# Recognizing a Charged Surface on a MarR Regulator

A surface that mixes basic side chains with hydrophobic patches poses a problem for any binder: covering the patches also strips water from the charges beside them. Here an antibody Fv faces such a site on a MarR family winged helix-turn-helix transcriptional regulator from Alphaproteobacteria.

Target sequence: MAPAGLSVSQFSILSLLQAYQSLKITSLAEMLSMERTTLVRALKPLQAAGWIVAGRADSGRAFDVTLSPSGDAKVAEAIPLWKSAQDAFEREVGQDRAVRIRDEILELNLGG

Starting design: VH: QVKLVESGGGVVQPGRSLRLSCEASGFDVEDYDMHWVRQAPGKGLEWVAVIDFLEGNKYYADSVKGRFTISRDNSKNTVFMQMDSLRAEDTAVYYCHRTDPVTGFEDTYWGQGTLVTVSS VL: DIQMTQSPSTLSASVGDRVTITCRASQSVEKDLAWYQQKAGKAPKLLIYKASSLASGVPSRFSGSGSETDFTLTISSLQPDDVATYYCQQYEYFPLTFGQGTKVEIK

Modelled complex:
């Protein structure tokens, strides 16, 4: 379950940032329904990889998370791999069952 | 339970250095924004510095920029403040305090403070 | 840097009185404003965050209001335990800044 070397949580964070480019950390937590400590710890590997830029610009305290150019490239690489893994899984277990399993796994990982 | 214990205060001459420590228990310092706040005797509160949870980015009050350095050692669960080129106006009780980087200031905890006296 | 100006500097009131302390920021800090209570010889205690949200364990006689540049802390019925110095603090921008304090006394 790690296409492109991303966990479900990591892929979900990066995909959301691709859609919005930049989000406040509070918005990110709310949109992903992610517990504070889980989000804090999930962001650290993404920043260490250089895929996100997180900080406070121009002396503002507002903490923003932004997709970096390398992060955007990583999402672009990851999407077809995640799609291929999804398609292969659906081929083995059936589309309805695969969707239910994926949704349950996504809910578990994002909820913490 | 959450606890913050400051240490390293003392009496020093102007121009000298001190290093303050803030040892945390009940949480990991790397998951929070960690601050120093000071209060000169008989005066109000002054924010001094923060080290953030993510990149360890550091921000300082203008009065201490270039002289003070905040840092942390996650293996010791401790935040430090290196205070160089100390001046009489740096005389204060120094508090370590924690804030939640996601939810903001509603989750704040303070240490007991450590006194720094800069005197000839 | 954002200047935080509190008024009044000292306030004397009777037990049971409604007490109001104001805090003005030199520029908008939205709702990123906290109120602290500090008693002699002790660390500050958070009362209000986000301009109007009551911190855990704080008596309901304390309330906060305002946004942008003008903020108010209200004690609906002053109690002897409320004798302290009160500070506002903006936390929208670094450097974080405190007001100069308001000392509240009982007549």
């Amino acid at each position: 379950m790690a296409p492109a070397g991303l966990s479900v949580s990591q892929f979900s964070i990066l995909s959301l940032l691709q859609a919005y480019q930049s989000l406040k950390i509070t918005s990110l937590a709310e949109m992903l329904s992610m517990e504070r400590t889980t989000l804090v710890r999930a962001l650290k590997p993404l920043q260490a990889a250089g895929w996100i830029v997180a900080g406070r610009a121009d002396s503002g305290r507002a903490f923003d998370v932004t997709l970096s150019p390398s992060g955007d490239a990583k999402v672009a690489e990851a999407i077809p791999l995640w799609k291929s893994a999804q398609d292969a899984f659906e081929r083995e277990v059936g589309q309805d069952r695969a969707v239910r399993i994926r949704d349950e796994i996504l809910e578990l990982n994002l909820g913490g | 339970q959450v606890k913050l214990v400051e240490s390293g205060g003392g009496v020093v001459q102007p121009g000298r250095s001190l290093r303050l420590s803030c040892e945390a228990s009940g949480f990991d310092v790397e998951d929070y924004d960690m601050h120093w706040v000071r209060q000169a005797p008989g005066k109000g509160l002054e924010w001094v510095a923060v080290i953030d949870f993510l990149e360890g980015n550091k921000y300082y009050a203008d009065s201490v920029k270039g002289r003070f350095t905040i840092s942390r050692d996650n293996s010791k669960n401790t935040v430090f403040m290196q205070m160089d080129s100390l001046r009489a106006e740096d005389t204060a009780v120094y508090y370590c305090h924690r804030t939640d980087p996601v939810t903001g200031f509603e989750d704040t905890y303070w240490g007991q403070g450590t006194l720094v006296t800069v005197s000839s | 840097d954002i200047q935080m100006t509190q008024s009044p500097s000292t306030l004397s009131a009777s037990v049971g009185d409604r007490v109001t302390i104001t805090c003005r920021a030199s520029q908008s800090v939205e709702k990123d404003l906290a109120w602290y209570q500090q008693k002699a010889g002790k660390a500050p205690k958070l009362l209000i965050y986000k301009a109007s949200s009551l911190a855990s364990g704080v008596p309901s006689r304390f309330s906060g209001s305002g946004s942008e540049t003008d903020f108010t802390l209200t004690i609906s019925s002053l109690q002897p335990d409320d004798v302290a110095t009160y500070y506002c603090q903006q936390y929208e921008y670094f450097p974080l800044t405190f007001g100069q304090g308001t000392k509240v006394e009982i007549k």

All structures and binding outcomes here are predictions, with no measurements behind them. Numbering runs sequentially along each chain, rather than by an antibody scheme. Antibody residues are marked heavy or light, and the rest belong to the target. Each design is compared with its parent, the best design so far.

## The helical face and its neighbouring arginines

The first design combines heavy Leu54Arg, Tyr59His and Val102Ile, and is expected to be a much weaker binder. In the parent, heavy Leu54 of CDR-H2 lies against Leu43, Lys44 and Phe63, heavy Tyr59 against Arg56, and heavy Val102 of CDR-H3 against Ile25, Thr26 and Arg36. The mutant cannot be placed reliably, so its contacts are unknown. Arginine may suit a greasy spot beside a lysine poorly, but no mutation can be blamed alone.

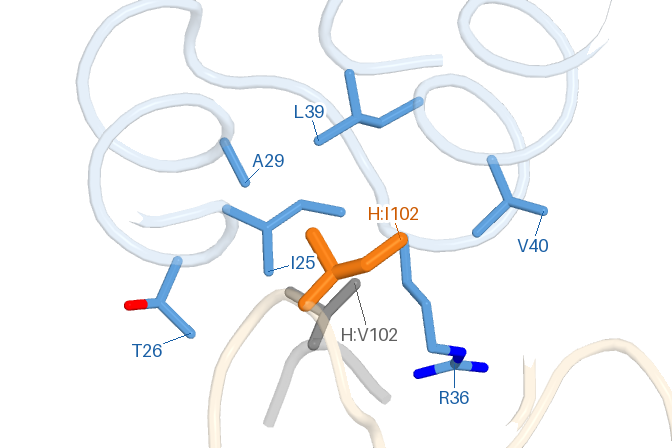
Heavy Val102Ile near target Ile25, Thr26, Arg36 and Leu39, with the old side chain gray, the new one orange and target residues blue. In every panel, a dashed line is a polar contact in that particular model; the discussion ignores those that don't recur across predictions.

Light Phe94Glu, in CDR-L3, leaves predicted binding about the same and is not kept. The ring rests on Arg56 and Arg61, whereas the glutamate forms a salt bridge with Arg56. The pose shifts and heavy Asp31 loses its bridge to Arg41, so gain and loss may cancel.

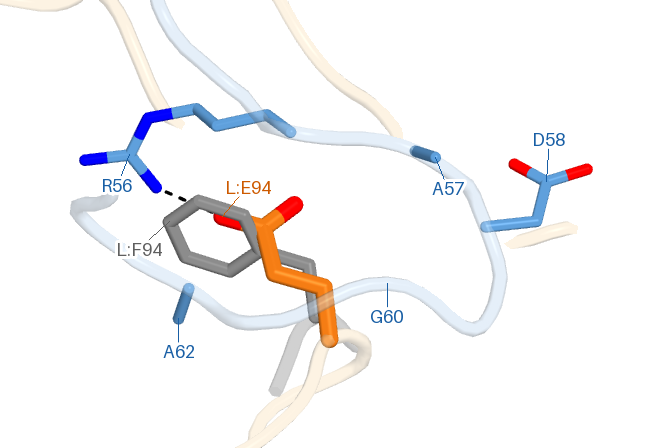
Light Phe94Glu near target Arg56, Gly60 and Ala62, with the old binder superimposed on the new pose.

With heavy Asp100Ser, in CDR-H3, a much weaker binder is expected. The aspartate pairs with Arg36 on a target helix, and with serine no dependable binding geometry emerges. A short, neutral hydroxyl probably cannot replace a carboxylate as the arginine's partner.

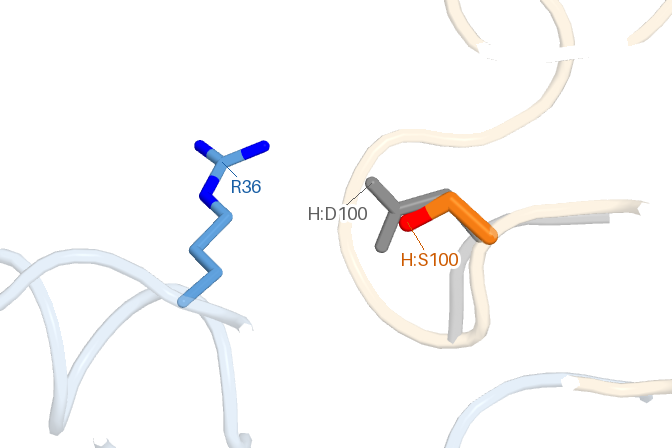
Heavy Asp100Ser beside target Arg36.

## The strand and the loop around Phe63

Heavy Glu55Ser, in CDR-H2, is expected to give a stronger binder, and this design becomes the parent. The glutamate touches and hydrogen-bonds to Gln47, while the serine bonds to the backbone of Ala54 in a target strand. The benefit could come from that bond or from no longer confining a large, well-hydrated acid.

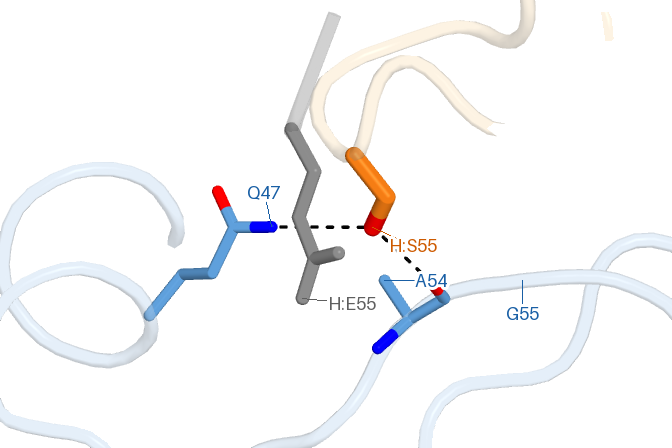
Heavy Glu55Ser with target Gln47, Ala54 and Gly55.

Heavy Asp33Tyr, in CDR-H1, also strengthens predicted binding and is carried forward. The aspartate's salt bridge to Arg56 gives way to a ring resting on Phe63 in a target loop. As the pose shifts, heavy His35 reaches Phe63 too, and heavy Asp52 parts from Arg56. Covering the aromatic side chain appears to be worth more than these ion pairs.

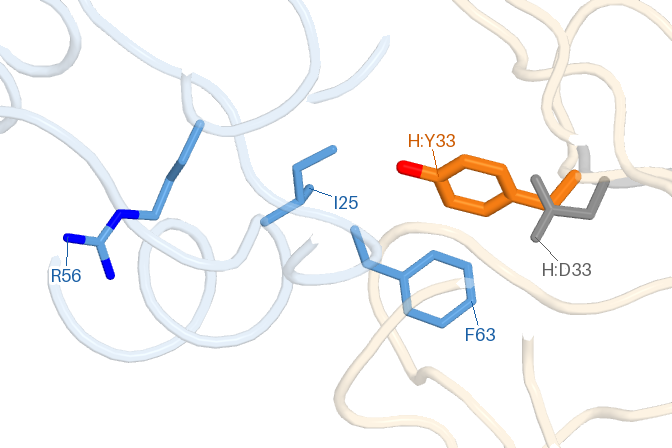
Heavy Asp33Tyr with target Ile25, Arg56 and Phe63.

The design with heavy Phe105Tyr, in CDR-H3, is expected to bind about as well as the parent, which stays. Either ring lies against Phe63, and the added hydroxyl finds no evident partner.

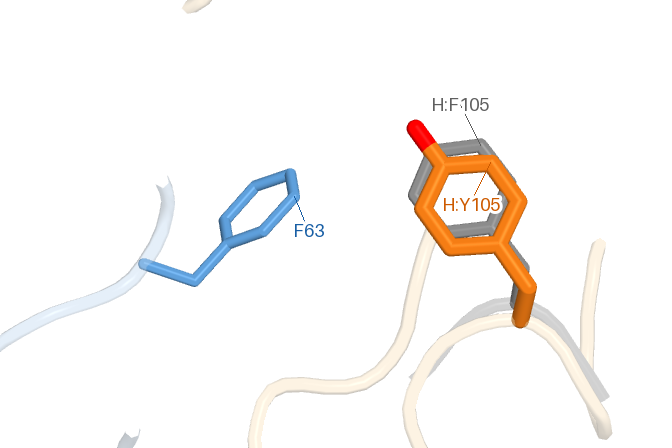
Heavy Phe105Tyr beside target Phe63.

Light Glu92Gln, in CDR-L3, is expected to make a weaker binder. Glutamine preserves the packing against Arg61 and the backbone hydrogen bond with Ala62, but loses the salt bridge to Lys24. Since the two side chains are nearly the same shape, charge is the likely cause.

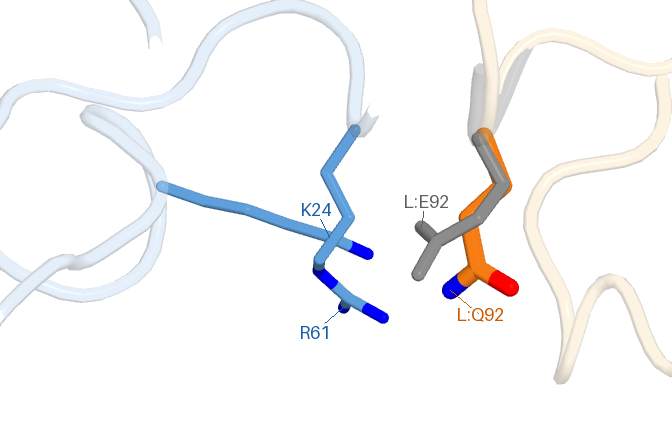
Light Glu92Gln with target Lys24 and Arg61.

Heavy Phe105Tyr returns alongside light Tyr93Asn and Phe94Val in CDR-L3. This design is expected to be a stronger binder and becomes the parent. Light residue 93 moves its contact from Arg61 to Gly60. Light residue 94 keeps its backbone bond to Gly60 and its contact with Ala62, but now packs against Gly60 instead of Phe63. Heavy residue 105 also leaves Phe63. Smaller side chains may fit this target loop better. The heavy mutation makes little difference alone, which points toward the light pair without establishing the share of either.

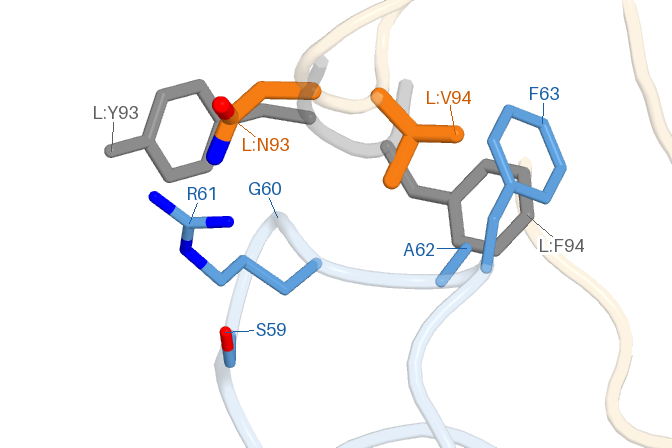
Light Phe94Val and Tyr93Asn along target Ser59 to Phe63.

## The CDR-H2 rim

Heavy Asn57Leu brings no real change in expected binding, and the parent stands. A hydrogen bond to the Ala54 backbone is exchanged for nonpolar contact with the same residue, while heavy Ser55 also loses its bond there. The trade seems even.

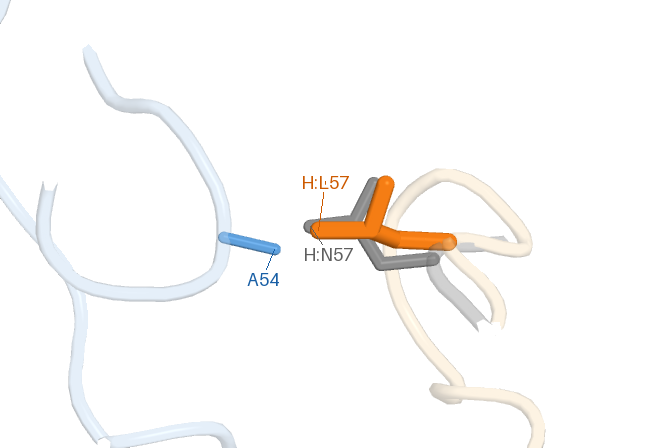
Heavy Asn57Leu beside target Ala54.

For heavy Ser55Gly, the prediction is again a comparable binder, so serine stays. Glycine only grazes Gln47, and neither it nor heavy Asn57 bonds to Ala54. This suggests that the earlier gain at heavy position 55 owes more to removing glutamate than to serine's hydrogen bond.

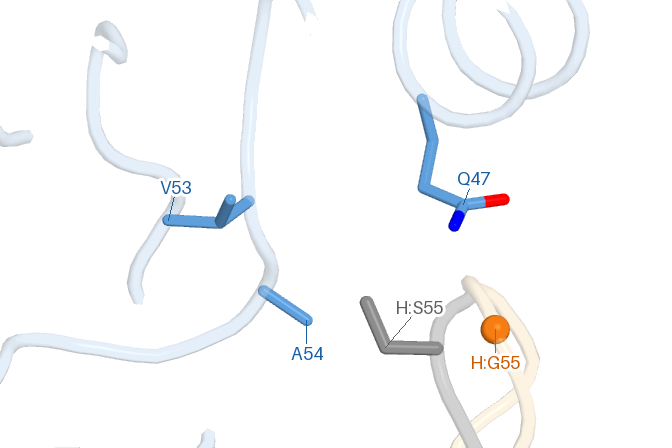
Heavy Ser55Gly with target Gln47, Val53 and Ala54.

Together, heavy Glu30Ser, Gly56Asp and Asn57Leu are expected to make neither a stronger nor a weaker binder, and none is kept. Heavy residue 30, in CDR-H1, bonds to Lys44 through its backbone, which serine does equally well. Heavy residue 56 has no lasting target contact in either form, and the leucine again replaces a hydrogen bond to Ala54 with packing.

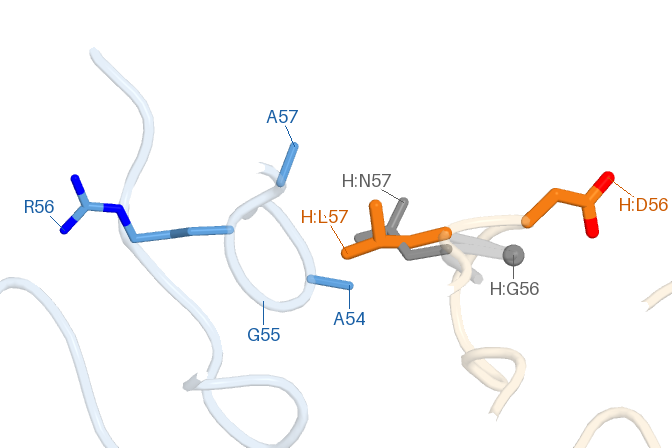
Heavy Asn57Leu and Gly56Asp near target Ala54 to Ala57.

Heavy Gly56Asp alone leaves predicted affinity about level, and the parent remains. Neither residue engages the target. Heavy Ser55 loses its bond to Ala54, another sign that this bond is dispensable.

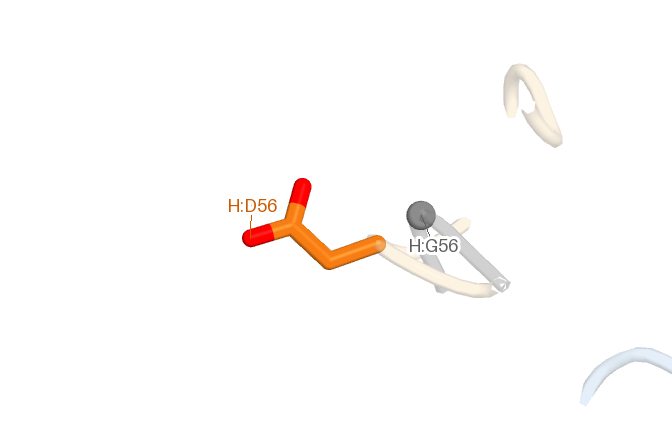
Heavy Gly56Asp, with no target residue near enough to be shown.

## Around Arg36 and Lys44

A design carrying heavy Tyr32Leu in CDR-H1, with heavy Asp100Leu and Thr103Ile in CDR-H3, is expected to be a far weaker binder. Arg36 loses the tyrosine's ring contact and hydrogen bond, the aspartate's charge, and a backbone bond from heavy Asp31. Heavy Leu100 still touches it, while heavy residue 103 only brushes Thr26 before and after. Covering an arginine while removing its polar partners is probably costly, in line with heavy Asp100Ser.

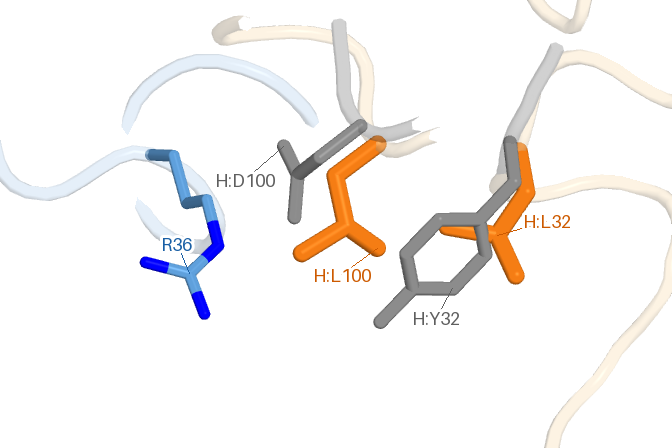
Heavy Asp100Leu and Tyr32Leu around target Arg36.

Heavy Asp52Leu and Leu54Ser, joined by light Lys50Tyr in CDR-L2, are expected to yield a weaker binder. Heavy Leu52 gains contact with Phe63, where the aspartate only skims Ala54. Heavy Ser54, however, offers just a hydrogen bond to Gln47 in place of leucine's packing against Leu43, Lys44, Gln47 and Ala54. The salt bridge from light Lys50 to target Glu30 also disappears. Either loss could outweigh the new contact.

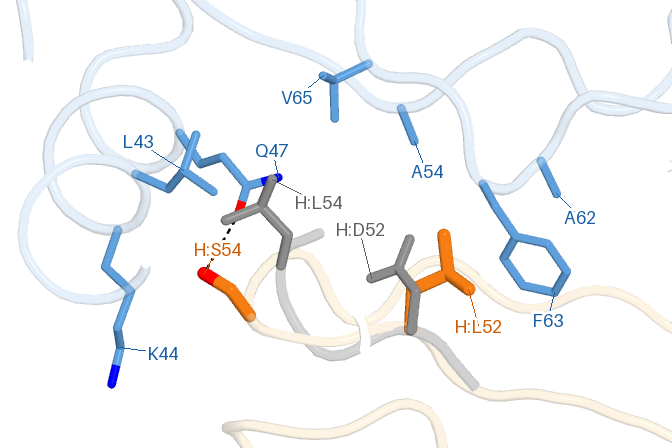
Heavy Leu54Ser and Asp52Leu among target Leu43, Lys44, Gln47, Ala54 and Phe63.

On its own, heavy Glu30Ser is expected to give a binder much like the parent, and is not adopted. The backbone hydrogen bond to Lys44 persists, so the acidic side chain seems to add little.

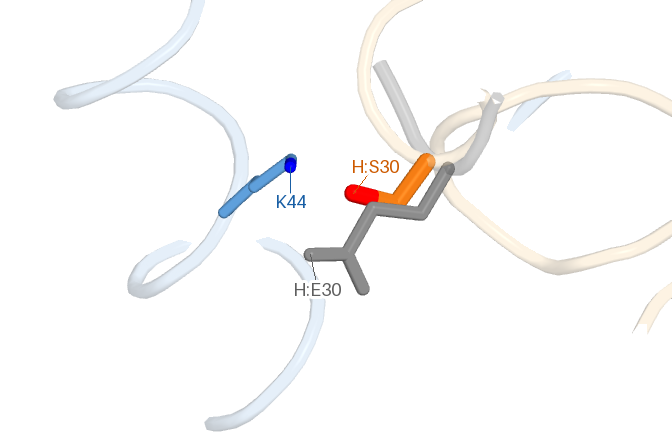
Heavy Glu30Ser beside target Lys44.

When heavy Tyr33Ile and Val102Asp are combined with light Tyr91Phe, a much weaker binder is expected. Heavy Ile33 still meets Phe63, and light residue 91 in CDR-L3 remains marginal. Heavy Asp102 gains a salt bridge to Arg36 but gives up valine's packing against Arg36 and Leu39, while heavy Asp31 and Tyr32 lose their hold on the arginine. The extra acid may disrupt an arrangement that already satisfies Arg36, although losing the heavy Tyr33 ring could also contribute.

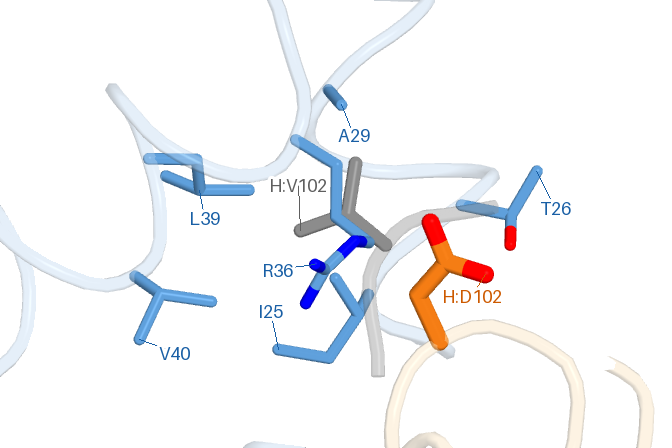
Heavy Val102Asp near target Ile25, Thr26, Arg36 and Leu39.

## The interface as a whole

The best design carries heavy Asp33Tyr, Glu55Ser and Phe105Tyr with light Tyr93Asn and Phe94Val. It is expected to be a much stronger binder than the starting design, and its interface is modelled with confidence.

Final design: VH: QVKLVESGGGVVQPGRSLRLSCEASGFDVEDYYMHWVRQAPGKGLEWVAVIDFLSGNKYYADSVKGRFTISRDNSKNTVFMQMDSLRAEDTAVYYCHRTDPVTGYEDTYWGQGTLVTVSS VL: DIQMTQSPSTLSASVGDRVTITCRASQSVEKDLAWYQQKAGKAPKLLIYKASSLASGVPSRFSGSGSETDFTLTISSLQPDDVATYYCQQYENVPLTFGQGTKVEIK

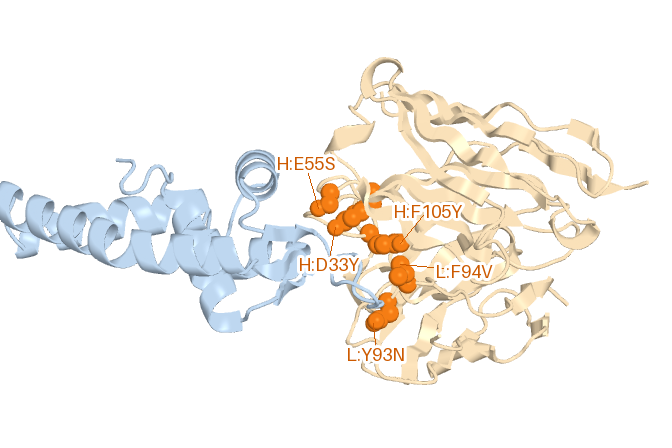
The whole final complex, with the target pale blue, the binder pale orange and side chains that differ from the start as orange spheres.

The predictions favor acids at particular places: heavy position 100, facing Arg36, and light position 92, facing Lys24 and Arg61. They also favor tyrosine over aspartate at heavy position 33, against Phe63. Single mutations support each of these preferences.

Combined mutations suggest, less firmly, keeping heavy Tyr32 on Arg36, heavy Val102 against Arg36 and Leu39, and heavy Leu54 between the helix and the strand, with compact side chains at light positions 93 and 94 beside Gly60. Heavy position 55 does better small and neutral, while heavy positions 30, 56 and 57 tolerate the changes tried.

The changes to avoid are those that strip Arg36 of its polar partners, remove the charge at light position 92 or, probably, put polar groups at heavy positions 54 and 102. Although the site is basic, a new salt bridge does not by itself improve predicted binding. The favored binder pairs selected charges and covers the hydrophobic patches between them.